Our target is a Toprim domain-containing protein, and the stretch shown may be only one domain of it. Toprim domains are best known from topoisomerases and primases, enzymes that work on DNA.

Target sequence: MAGRALGELRNRNRLASDGGCGCPIIVEGRRDRLALINLGFTGPIEQVNRGWNQSKFITYIYEKYGILNKVDQGCSICLLMDWDRTGGRLQKKLGERFLAFGMCVDNTTRMELIRSMKPEGRTVEMLSAHAEKLQPYIDMFDPEGVEEE

Against it we set a minibinder, a small helical protein of 94 residues.

Starting binder sequence: SKAVKKFIKFGRKYGKKFMKTDDPKEKKEILKKALKEIRANPKHKKLFDEYKENMGIDPEEIDEEENLAILRNLLKKVMREARKEARAKGLGSQ

The predicted pose of the binder on its target:
Amino acid sequence: MAGRALGELRNRNRLASDGGCGCPIIVEGRRDRLALINLGFTGPIEQVNRGWNQSKFITYIYEKYGILNKVDQGCSICLLMDWDRTGGRLQKKLGERFLAFGMCVDNTTRMELIRSMKPEGRTVEMLSAHAEKLQPYIDMFDPEGVEEE
Amino acid sequence: SKAVKKFIKFGRKYGKKFMKTDDPKEKKEILKKALKEIRANPKHKKLFDEYKENMGIDPEEIDEEENLAILRNLLKKVMREARKEARAKGLGSQ
């Protein structure tokens, strides 16, 4: 469940030049970003906590990524705030503001993760703690990101 | 470009070493050595910084752990592309 959602996301996240869609993943902070990198993500990962006010961040994302993904015409960004109380509020607020710009926002990946990972932890950062279990399933659904070891 | 080709050869060198061992400590030391060589070569450093910028990462705001994680992913990518190239030559498929 969690591995499939992450694998499909990793495939879309990979740059178009590398066979993916270049779909950015928006996370809260640096440790969340590191967790995704440790799971093999190689495309754009943007963090909310970078010292910018929210309006500046939203405008930046809109200008950089647009309303639809240019490769597959799907959602232009994946919004992946932590699934604790603060993260849930931020997910809703940012989602509404991006929608006001007309952006297609992927909220589905986060919902799948909440269903599968809630007993284990409530942050994107905690995904790396489960990397050994998750990696084979992520690789199954993102074969472009796999190589034999 | 010539600089990109040299960077890819560098990546294949360390990627092969990285893939030959199962020891996590040895894997980490290979990454540390590769990162040291990247930092010592201005052209390699520039290309590695560009790779990080493509991920939305400011190269000045990244710590050693993140650099090693990004480099690991880059080496795996380089090895995957090398294997695709070898298969294309052997199979004649595309």

A word of caution first: every structure and every outcome here comes from computed models of the complex, and nothing has been measured at the bench.

Where does the binder sit? The modelled site joins a target helix carrying Arg30, Arg33, Leu34 and Ile37 to nearby loops, a strand with Ile45 and Glu46, and an acidic tail around Glu144, Glu147 and Glu149. It therefore offers a greasy strip, a positive patch and several negative charges.

The binder answers mostly with its helix 4. There Glu66 pairs with target Arg30 and Arg33, Ala69 and Ile70 lie on target Ile37, and Arg72 and Asn73 hydrogen-bond to the target's backbone. Further along, Lys77 pairs with target Asp18 and Lys84 with target Glu144. Helix 3 and the loop after it add Met55 and Ile57. This design is our first parent, and each variant is compared with the parent of the moment.

## Variant 1: positions 20 and 54

True or false: the Lys20→Ala, Asn54→Arg variant would outperform the parent in binding the target?

Prediction: False, it would underperform.

Lys20, on helix 1, has no lasting contact with the target before or after its swap. Asn54, on helix 3, only grazes target Leu15 and Pro44; as arginine it lies against Leu15 and hydrogen-bonds to target Ser17. So contacts are gained, yet the predicted result is worse, and the contacts don't say why. The parent stays.

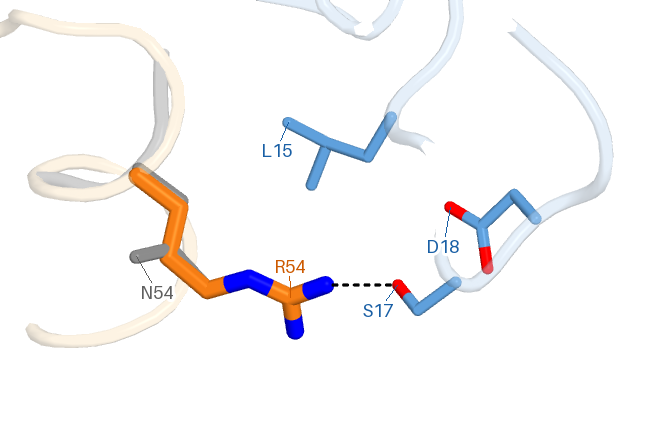
Close-up of Asn54→Arg, old side chain gray and new one orange, with target Leu15, Ser17 and Asp18 in blue. In every panel, a dashed line is a polar contact in that particular model; only those that persist from model to model count as bonds in the text.

## Variant 2: positions 54 and 61

Is binding better after Asn54→Arg and Glu61→Asp, or not?

Prediction: Not better; about the same.

Arg54 now merely brushes target Leu15. Residue 61 sits in the loop before helix 4, where Glu61 uses its backbone to hydrogen-bond to target Arg30. Asp61 instead forms a salt bridge with Arg30 through its side chain, while its backbone bonds to target Arg33. An acid beside two arginines is sensible chemistry, but the pair of swaps shows no net predicted gain. The parent stays.

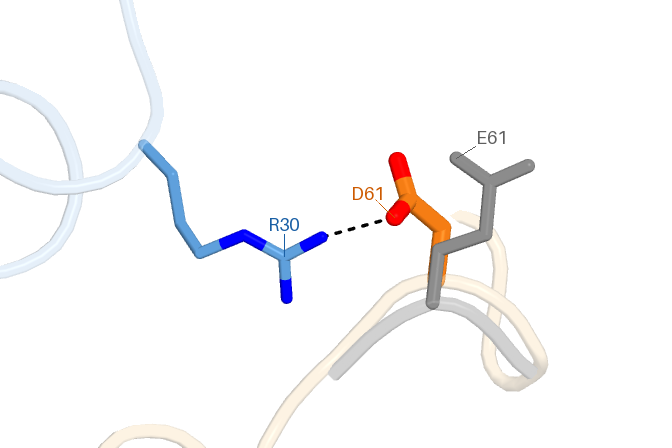
Close-up of Glu61→Asp with target Arg30.

## Variant 3: position 19

Would ordering Met19→Leu give us a better binder than the parent?

Prediction: No, a roughly equivalent binder.

Met19, on helix 1, rests against target Glu147 and Glu149. Leucine there keeps only a light touch on Glu147. Losing that contact costs little in the prediction, perhaps because a greasy side chain gains little from acidic neighbors. The parent stays.

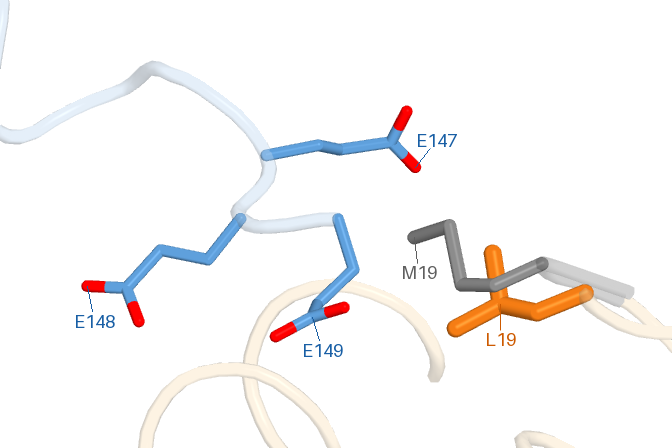
Close-up of Met19→Leu with target Glu147, Glu148 and Glu149.

## Variant 4: positions 76 and 77

Say we engineer Lys76→Asn and Lys77→Asn into the binder. Gain, loss, or no real change in binding?

Prediction: Loss.

Both residues are on helix 4. Lys76 lies along target Glu147, and Lys77 makes a salt bridge with target Asp18. Asn76 finds no steady partner, and Asn77 only skims target Thr42. Contacts from Met19, Arg72 and Asn73 thin out as well. The likely reason is charge: neutral asparagine cannot replace a lysine facing an acid. The two swaps came together, so their shares are unknown. The parent stays.

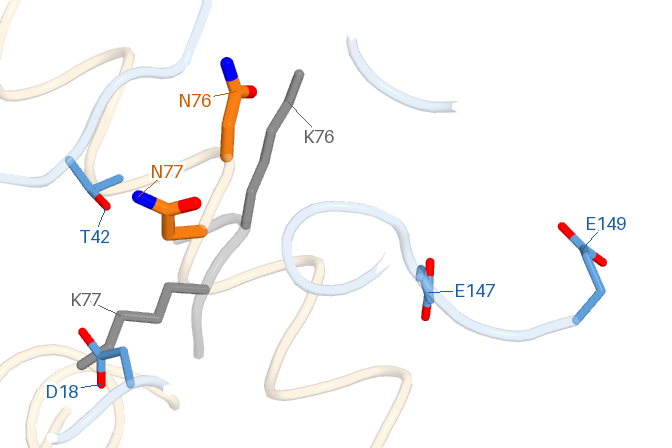
Close-up of Lys76→Asn and Lys77→Asn with target Asp18, Thr42, Glu147 and Glu149.

## Variant 5: positions 61 and 84

Were the binder to carry Glu61→Asp and Lys84→Arg, how would it fare against the parent?

Prediction: Likely better.

In the loop, Asp61 again trades a backbone bond to target Arg30 for a side-chain salt bridge with it, plus a backbone bond to target Arg33. On helix 4, Arg84 keeps the salt bridge that Lys84 made with target Glu144. Both swaps preserve charge, which plausibly suits these partners, but nothing here separates their effects. This variant becomes the parent, now carrying Asp61 and Arg84.

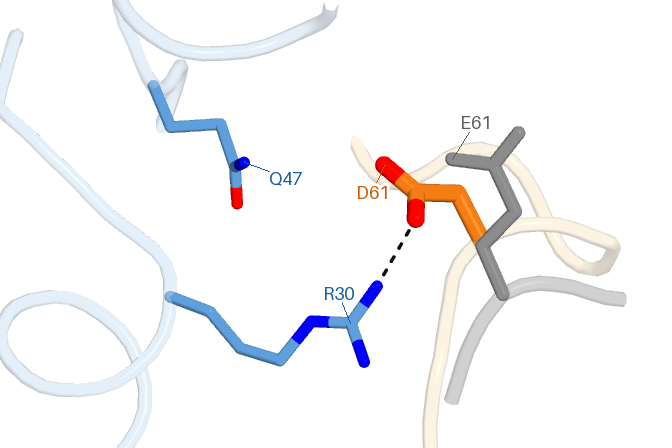
Close-up of Glu61→Asp with target Arg30 and Gln47.

## Variant 6: positions 69 and 70

True or false: the Ala69→Leu, Ile70→Glu variant would outperform the parent?

Prediction: False, it would fall far short.

Ala69 and Ile70 both sit on helix 4 against target Ile37. With the swaps, the model no longer places the binder reliably, so there are no new contacts to trust. A likely reason is that a charged glutamate is a poor partner for greasy Ile37, though the bulkier Leu69 may share the blame. The parent stays.

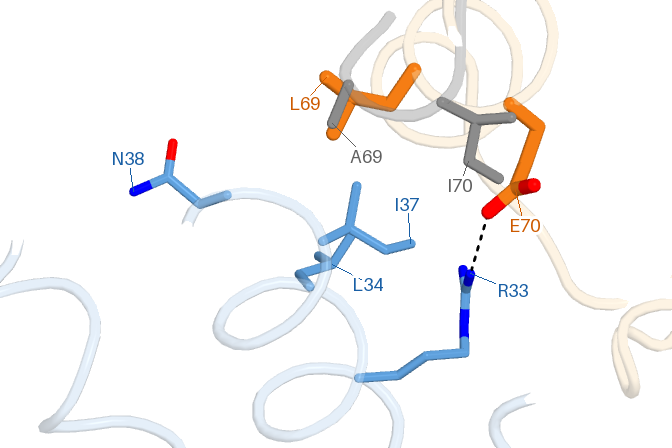
Close-up of Ala69→Leu and Ile70→Glu with target Arg33, Leu34, Ile37 and Asn38.

## Variant 7: positions 62 and 63

Is binding better after Ile62→Met and Asp63→Phe, or not?

Prediction: Not. It's much worse.

These loop neighbors touch the target only lightly in the parent: Ile62 at Arg30 and Arg33, Asp63 at Arg30. The variant again has no dependable placement. Replacing an acid near an arginine with a bulky, neutral phenylalanine may hurt, but such slight contacts don't account for so large a predicted drop. The parent stays.

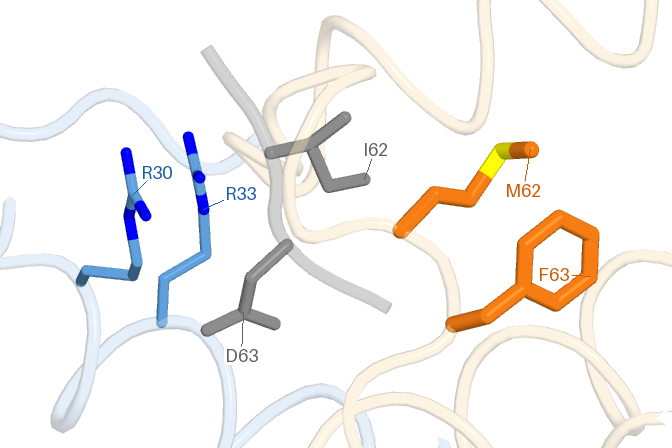
Close-up of Ile62→Met and Asp63→Phe, the variant laid onto the earlier design's pose, with target Arg30 and Arg33.

## Variant 8: position 54

Would ordering Asn54→Arg, this time alone, give us a better binder than the parent?

Prediction: No, a worse binder.

Asn54 grazes target Leu15, Gly43 and Pro44; Arg54 lies more firmly on Leu15. More contact, then, but a worse prediction. One inference is that a long, charged side chain gains little by covering a greasy leucine. The parent stays, with Asn54.

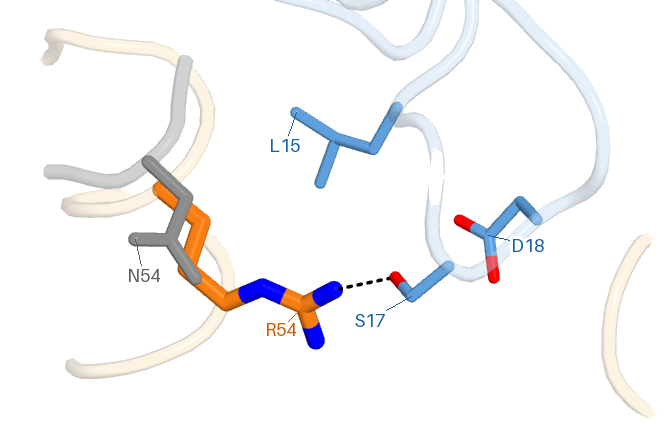
Close-up of Asn54→Arg with target Leu15, Ser17 and Asp18.

## Variant 9: position 17

Say we engineer Lys17→Gln into the binder. Gain, loss, or no real change in binding?

Prediction: No real change.

Residue 17, on helix 1, has no steady target contact as lysine or as glutamine. Removing a charge that meets no partner plausibly matters little. The parent stays.

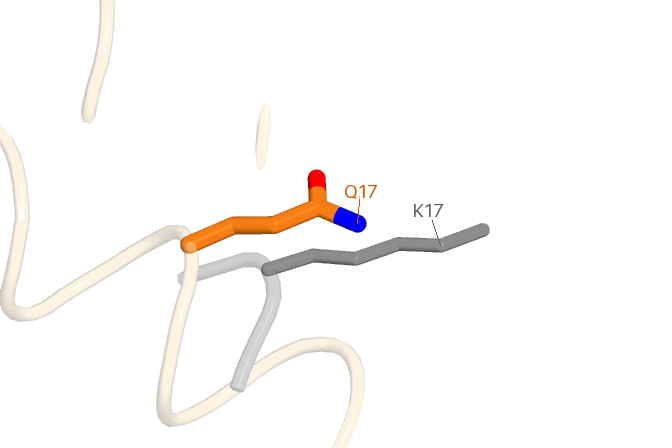
Close-up of Lys17→Gln, with no target residue close enough to be drawn.

## Variant 10: position 73

Were the binder to carry Asn73→Ile, how would it fare against the parent?

Prediction: Likely far worse.

Asn73, in the middle of helix 4, uses its side chain to hydrogen-bond to the target's backbone at Ile37 and Phe41, and it rests on target Thr42. The isoleucine variant has no trustworthy placement. The probable reason is plain: isoleucine's side chain cannot hydrogen-bond. The parent stays.

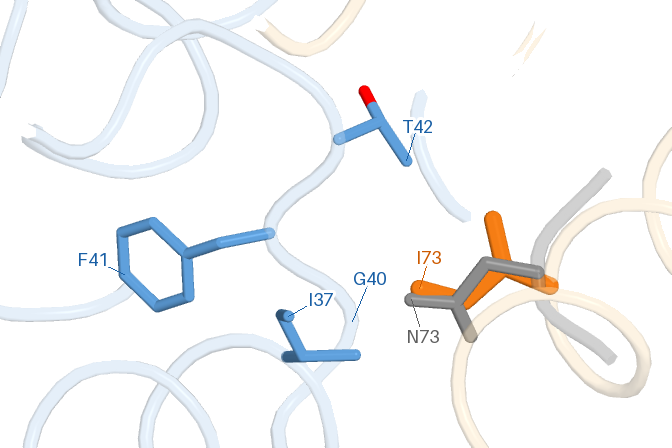
Close-up of Asn73→Ile with target Ile37, Gly40, Phe41 and Thr42.

## Variant 11: positions 56 and 73

True or false: the Gly56→His, Asn73→Leu variant would outperform the parent?

Prediction: False, it would fall far short.

Gly56, in the loop after helix 3, lightly touches target Pro44, Ile45, Glu46 and Lys64; His56 settles on Pro44 and Lys64. Leu73 covers target Ile37, Gly40 and Thr42 but loses both hydrogen bonds to the backbone. Greasy contact seems not to repay that polar loss, in line with the isoleucine result, although His56 may contribute. The parent stays.

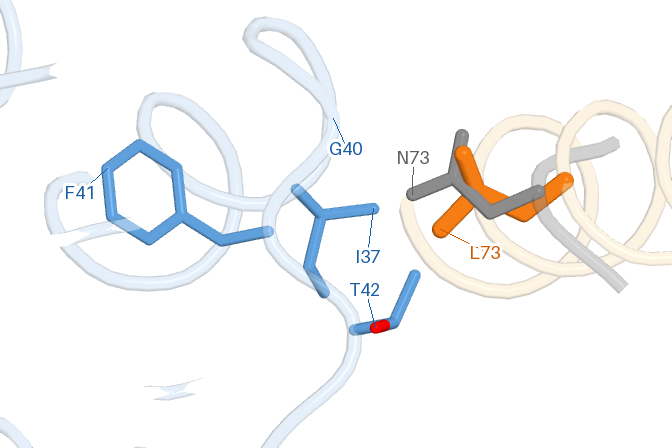
Close-up of Asn73→Leu with target Ile37, Gly40, Phe41 and Thr42.

## Variant 12: position 52

Is binding better after Lys52→Val, or not?

Prediction: Better, yes.

Residue 52, on helix 3, has no steady target contact as lysine or as valine. The one recorded gain is elsewhere, where the backbone of Asp61 now hydrogen-bonds to target Arg30. How a swap at 52 would bring that about, the contacts don't show. This variant becomes the parent, adding Val52.

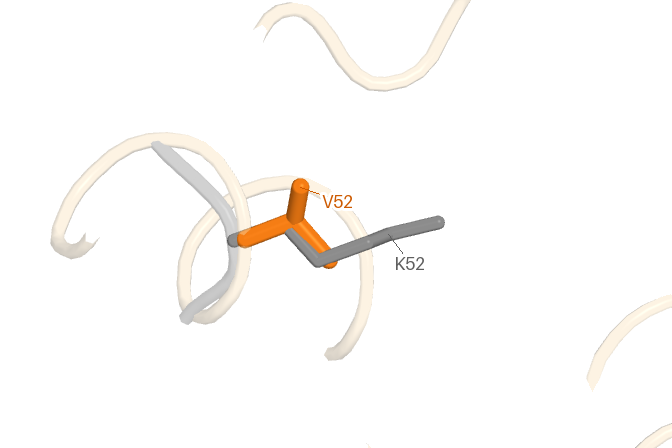
Close-up of Lys52→Val, with no target residue close enough to be drawn.

## Variant 13: positions 19 and 92

Would ordering Met19→Leu and Gly92→Pro give us a better binder than the parent?

Prediction: No, a roughly equivalent binder.

On helix 1, Met19 brushes target Glu147 and Leu19 brushes Glu148 instead. Residue 92, near the end of helix 4, touches nothing either way. Elsewhere Arg80 leans on target Gly145 and Arg87 pairs with target Glu148, yet the prediction doesn't move; perhaps these contacts at the tail are worth little. The parent stays.

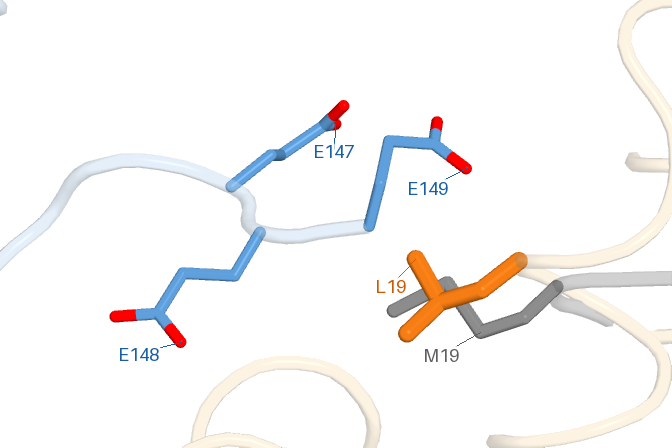
Close-up of Met19→Leu with target Glu147, Glu148 and Glu149.

## Variant 14: positions 66 and 72

Say we engineer Glu66→Lys and Arg72→Leu into the binder. Gain, loss, or no real change in binding?

Prediction: Loss, and a large one.

On helix 4, Glu66 pairs with target Arg30 and Arg33 and lies on Leu34, while Arg72 hydrogen-bonds to target Asn38. The variant has no reliable placement. Lysine would set positive against positive, and leucine cannot hydrogen-bond, so either swap could do harm; their shares are unknown. The parent stays.

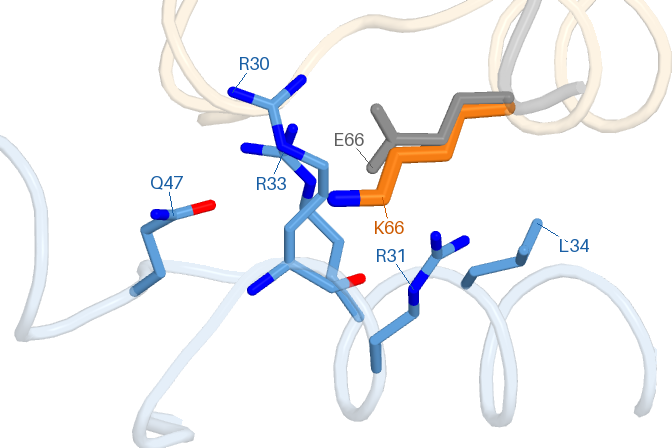
Close-up of Glu66→Lys, the variant laid onto the earlier design's pose, with target Arg30, Arg31, Arg33, Leu34 and Gln47.

## Variant 15: positions 53 and 69

Were the binder to carry Glu53→Ser and Ala69→Met, how would it fare against the parent?

Prediction: Likely worse.

Glu53, on helix 3, lightly touches target Lys64, and Ser53 loses that touch. On helix 4, Met69 grazes the same target residues as Ala69: Leu34, Ile37 and Asn38. The extra bulk of methionine buys no new contact. Beyond that, the contacts leave the drop largely unexplained. The parent stays.

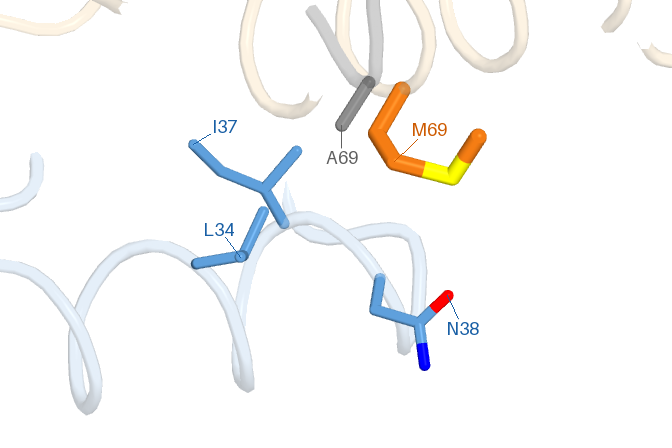
Close-up of Ala69→Met with target Leu34, Ile37 and Asn38.

## Variant 16: positions 51 and 56

True or false: the Tyr51→Asn, Gly56→Ser variant would outperform the parent?

Prediction: True, it would outperform it.

Tyr51, on helix 3, only grazes target Thr42, and Asn51 lets go of it. In the loop, Ser56 rests on target Pro44 and Glu46 and hydrogen-bonds with Glu46, Lys64 and Tyr65, where Gly56 made only light touches. A small polar side chain plausibly suits such polar neighbors. Asn54 also settles on target Leu15, and Arg83 on Glu149. The swaps came together, so Ser56 is a candidate for the credit, not its proven owner. This variant becomes the parent.

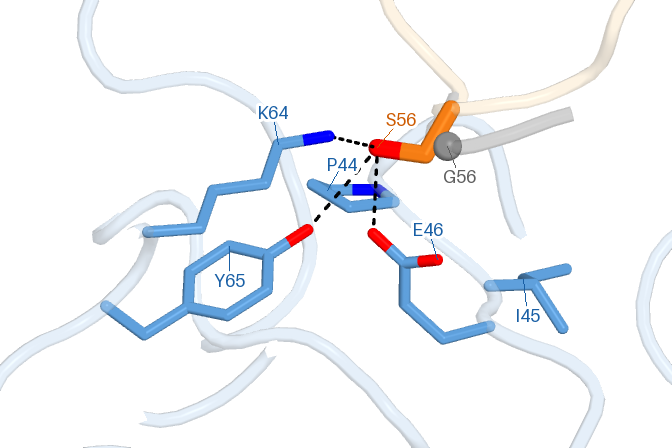
Close-up of Gly56→Ser with target Pro44, Ile45, Glu46, Lys64 and Tyr65.

## The best design, and what this target wants

That last parent is the best design overall, predicted to bind far better than the starting one. It carries Asn51, Val52, Ser56, Asp61 and Arg84.

Final binder sequence: SKAVKKFIKFGRKYGKKFMKTDDPKEKKEILKKALKEIRANPKHKKLFDENVENMSIDPEDIDEEENLAILRNLLKKVMREARREARAKGLGSQ

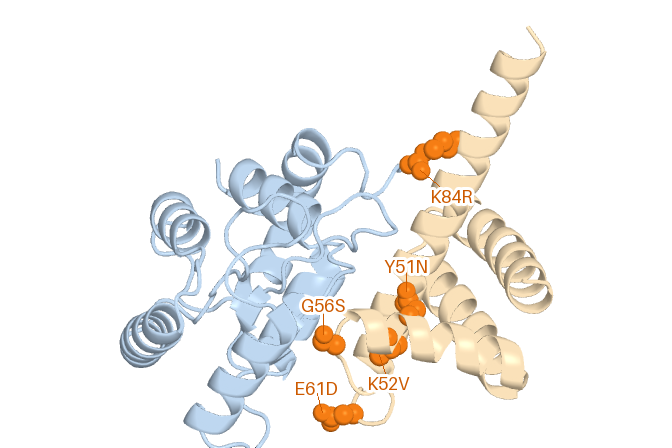
The whole final complex, target pale blue and binder pale orange, with the side chains that differ from the start shown as orange spheres.

What, then, do the predictions favor? Above all, a well-matched helix 4. Position 73 gives the clearest lesson: keep asparagine, whose side chain bonds to the target's backbone, because isoleucine alone was predicted to be far worse. Position 66 favors an acid facing target Arg30 and Arg33, and position 72 a side chain that can hydrogen-bond near target Asn38, though those two were only tested together. Positions 69 and 70 seem to want a small residue and a greasy one against target Ile37, again judged from paired swaps.

Toward the acidic side of the site, positive charge fits: lysine at 77 facing target Asp18, and lysine or arginine at 84 facing target Glu144. In the loop, serine at 56 and aspartate at 61 both appear in improved designs, but neither was shown to help alone. Met55 and Ile57 hold greasy contacts throughout and were never varied, so their importance is only presumed.

What should be avoided? Arginine at 54, which was predicted to be worse by itself despite touching more of the target, and greasy replacements at 73. Positions 17 and 19 look tolerant of the swaps tried. Valine at 52 reminds us that a residue can improve the prediction without touching the target at all, and that counting contacts is not the same as predicting binding.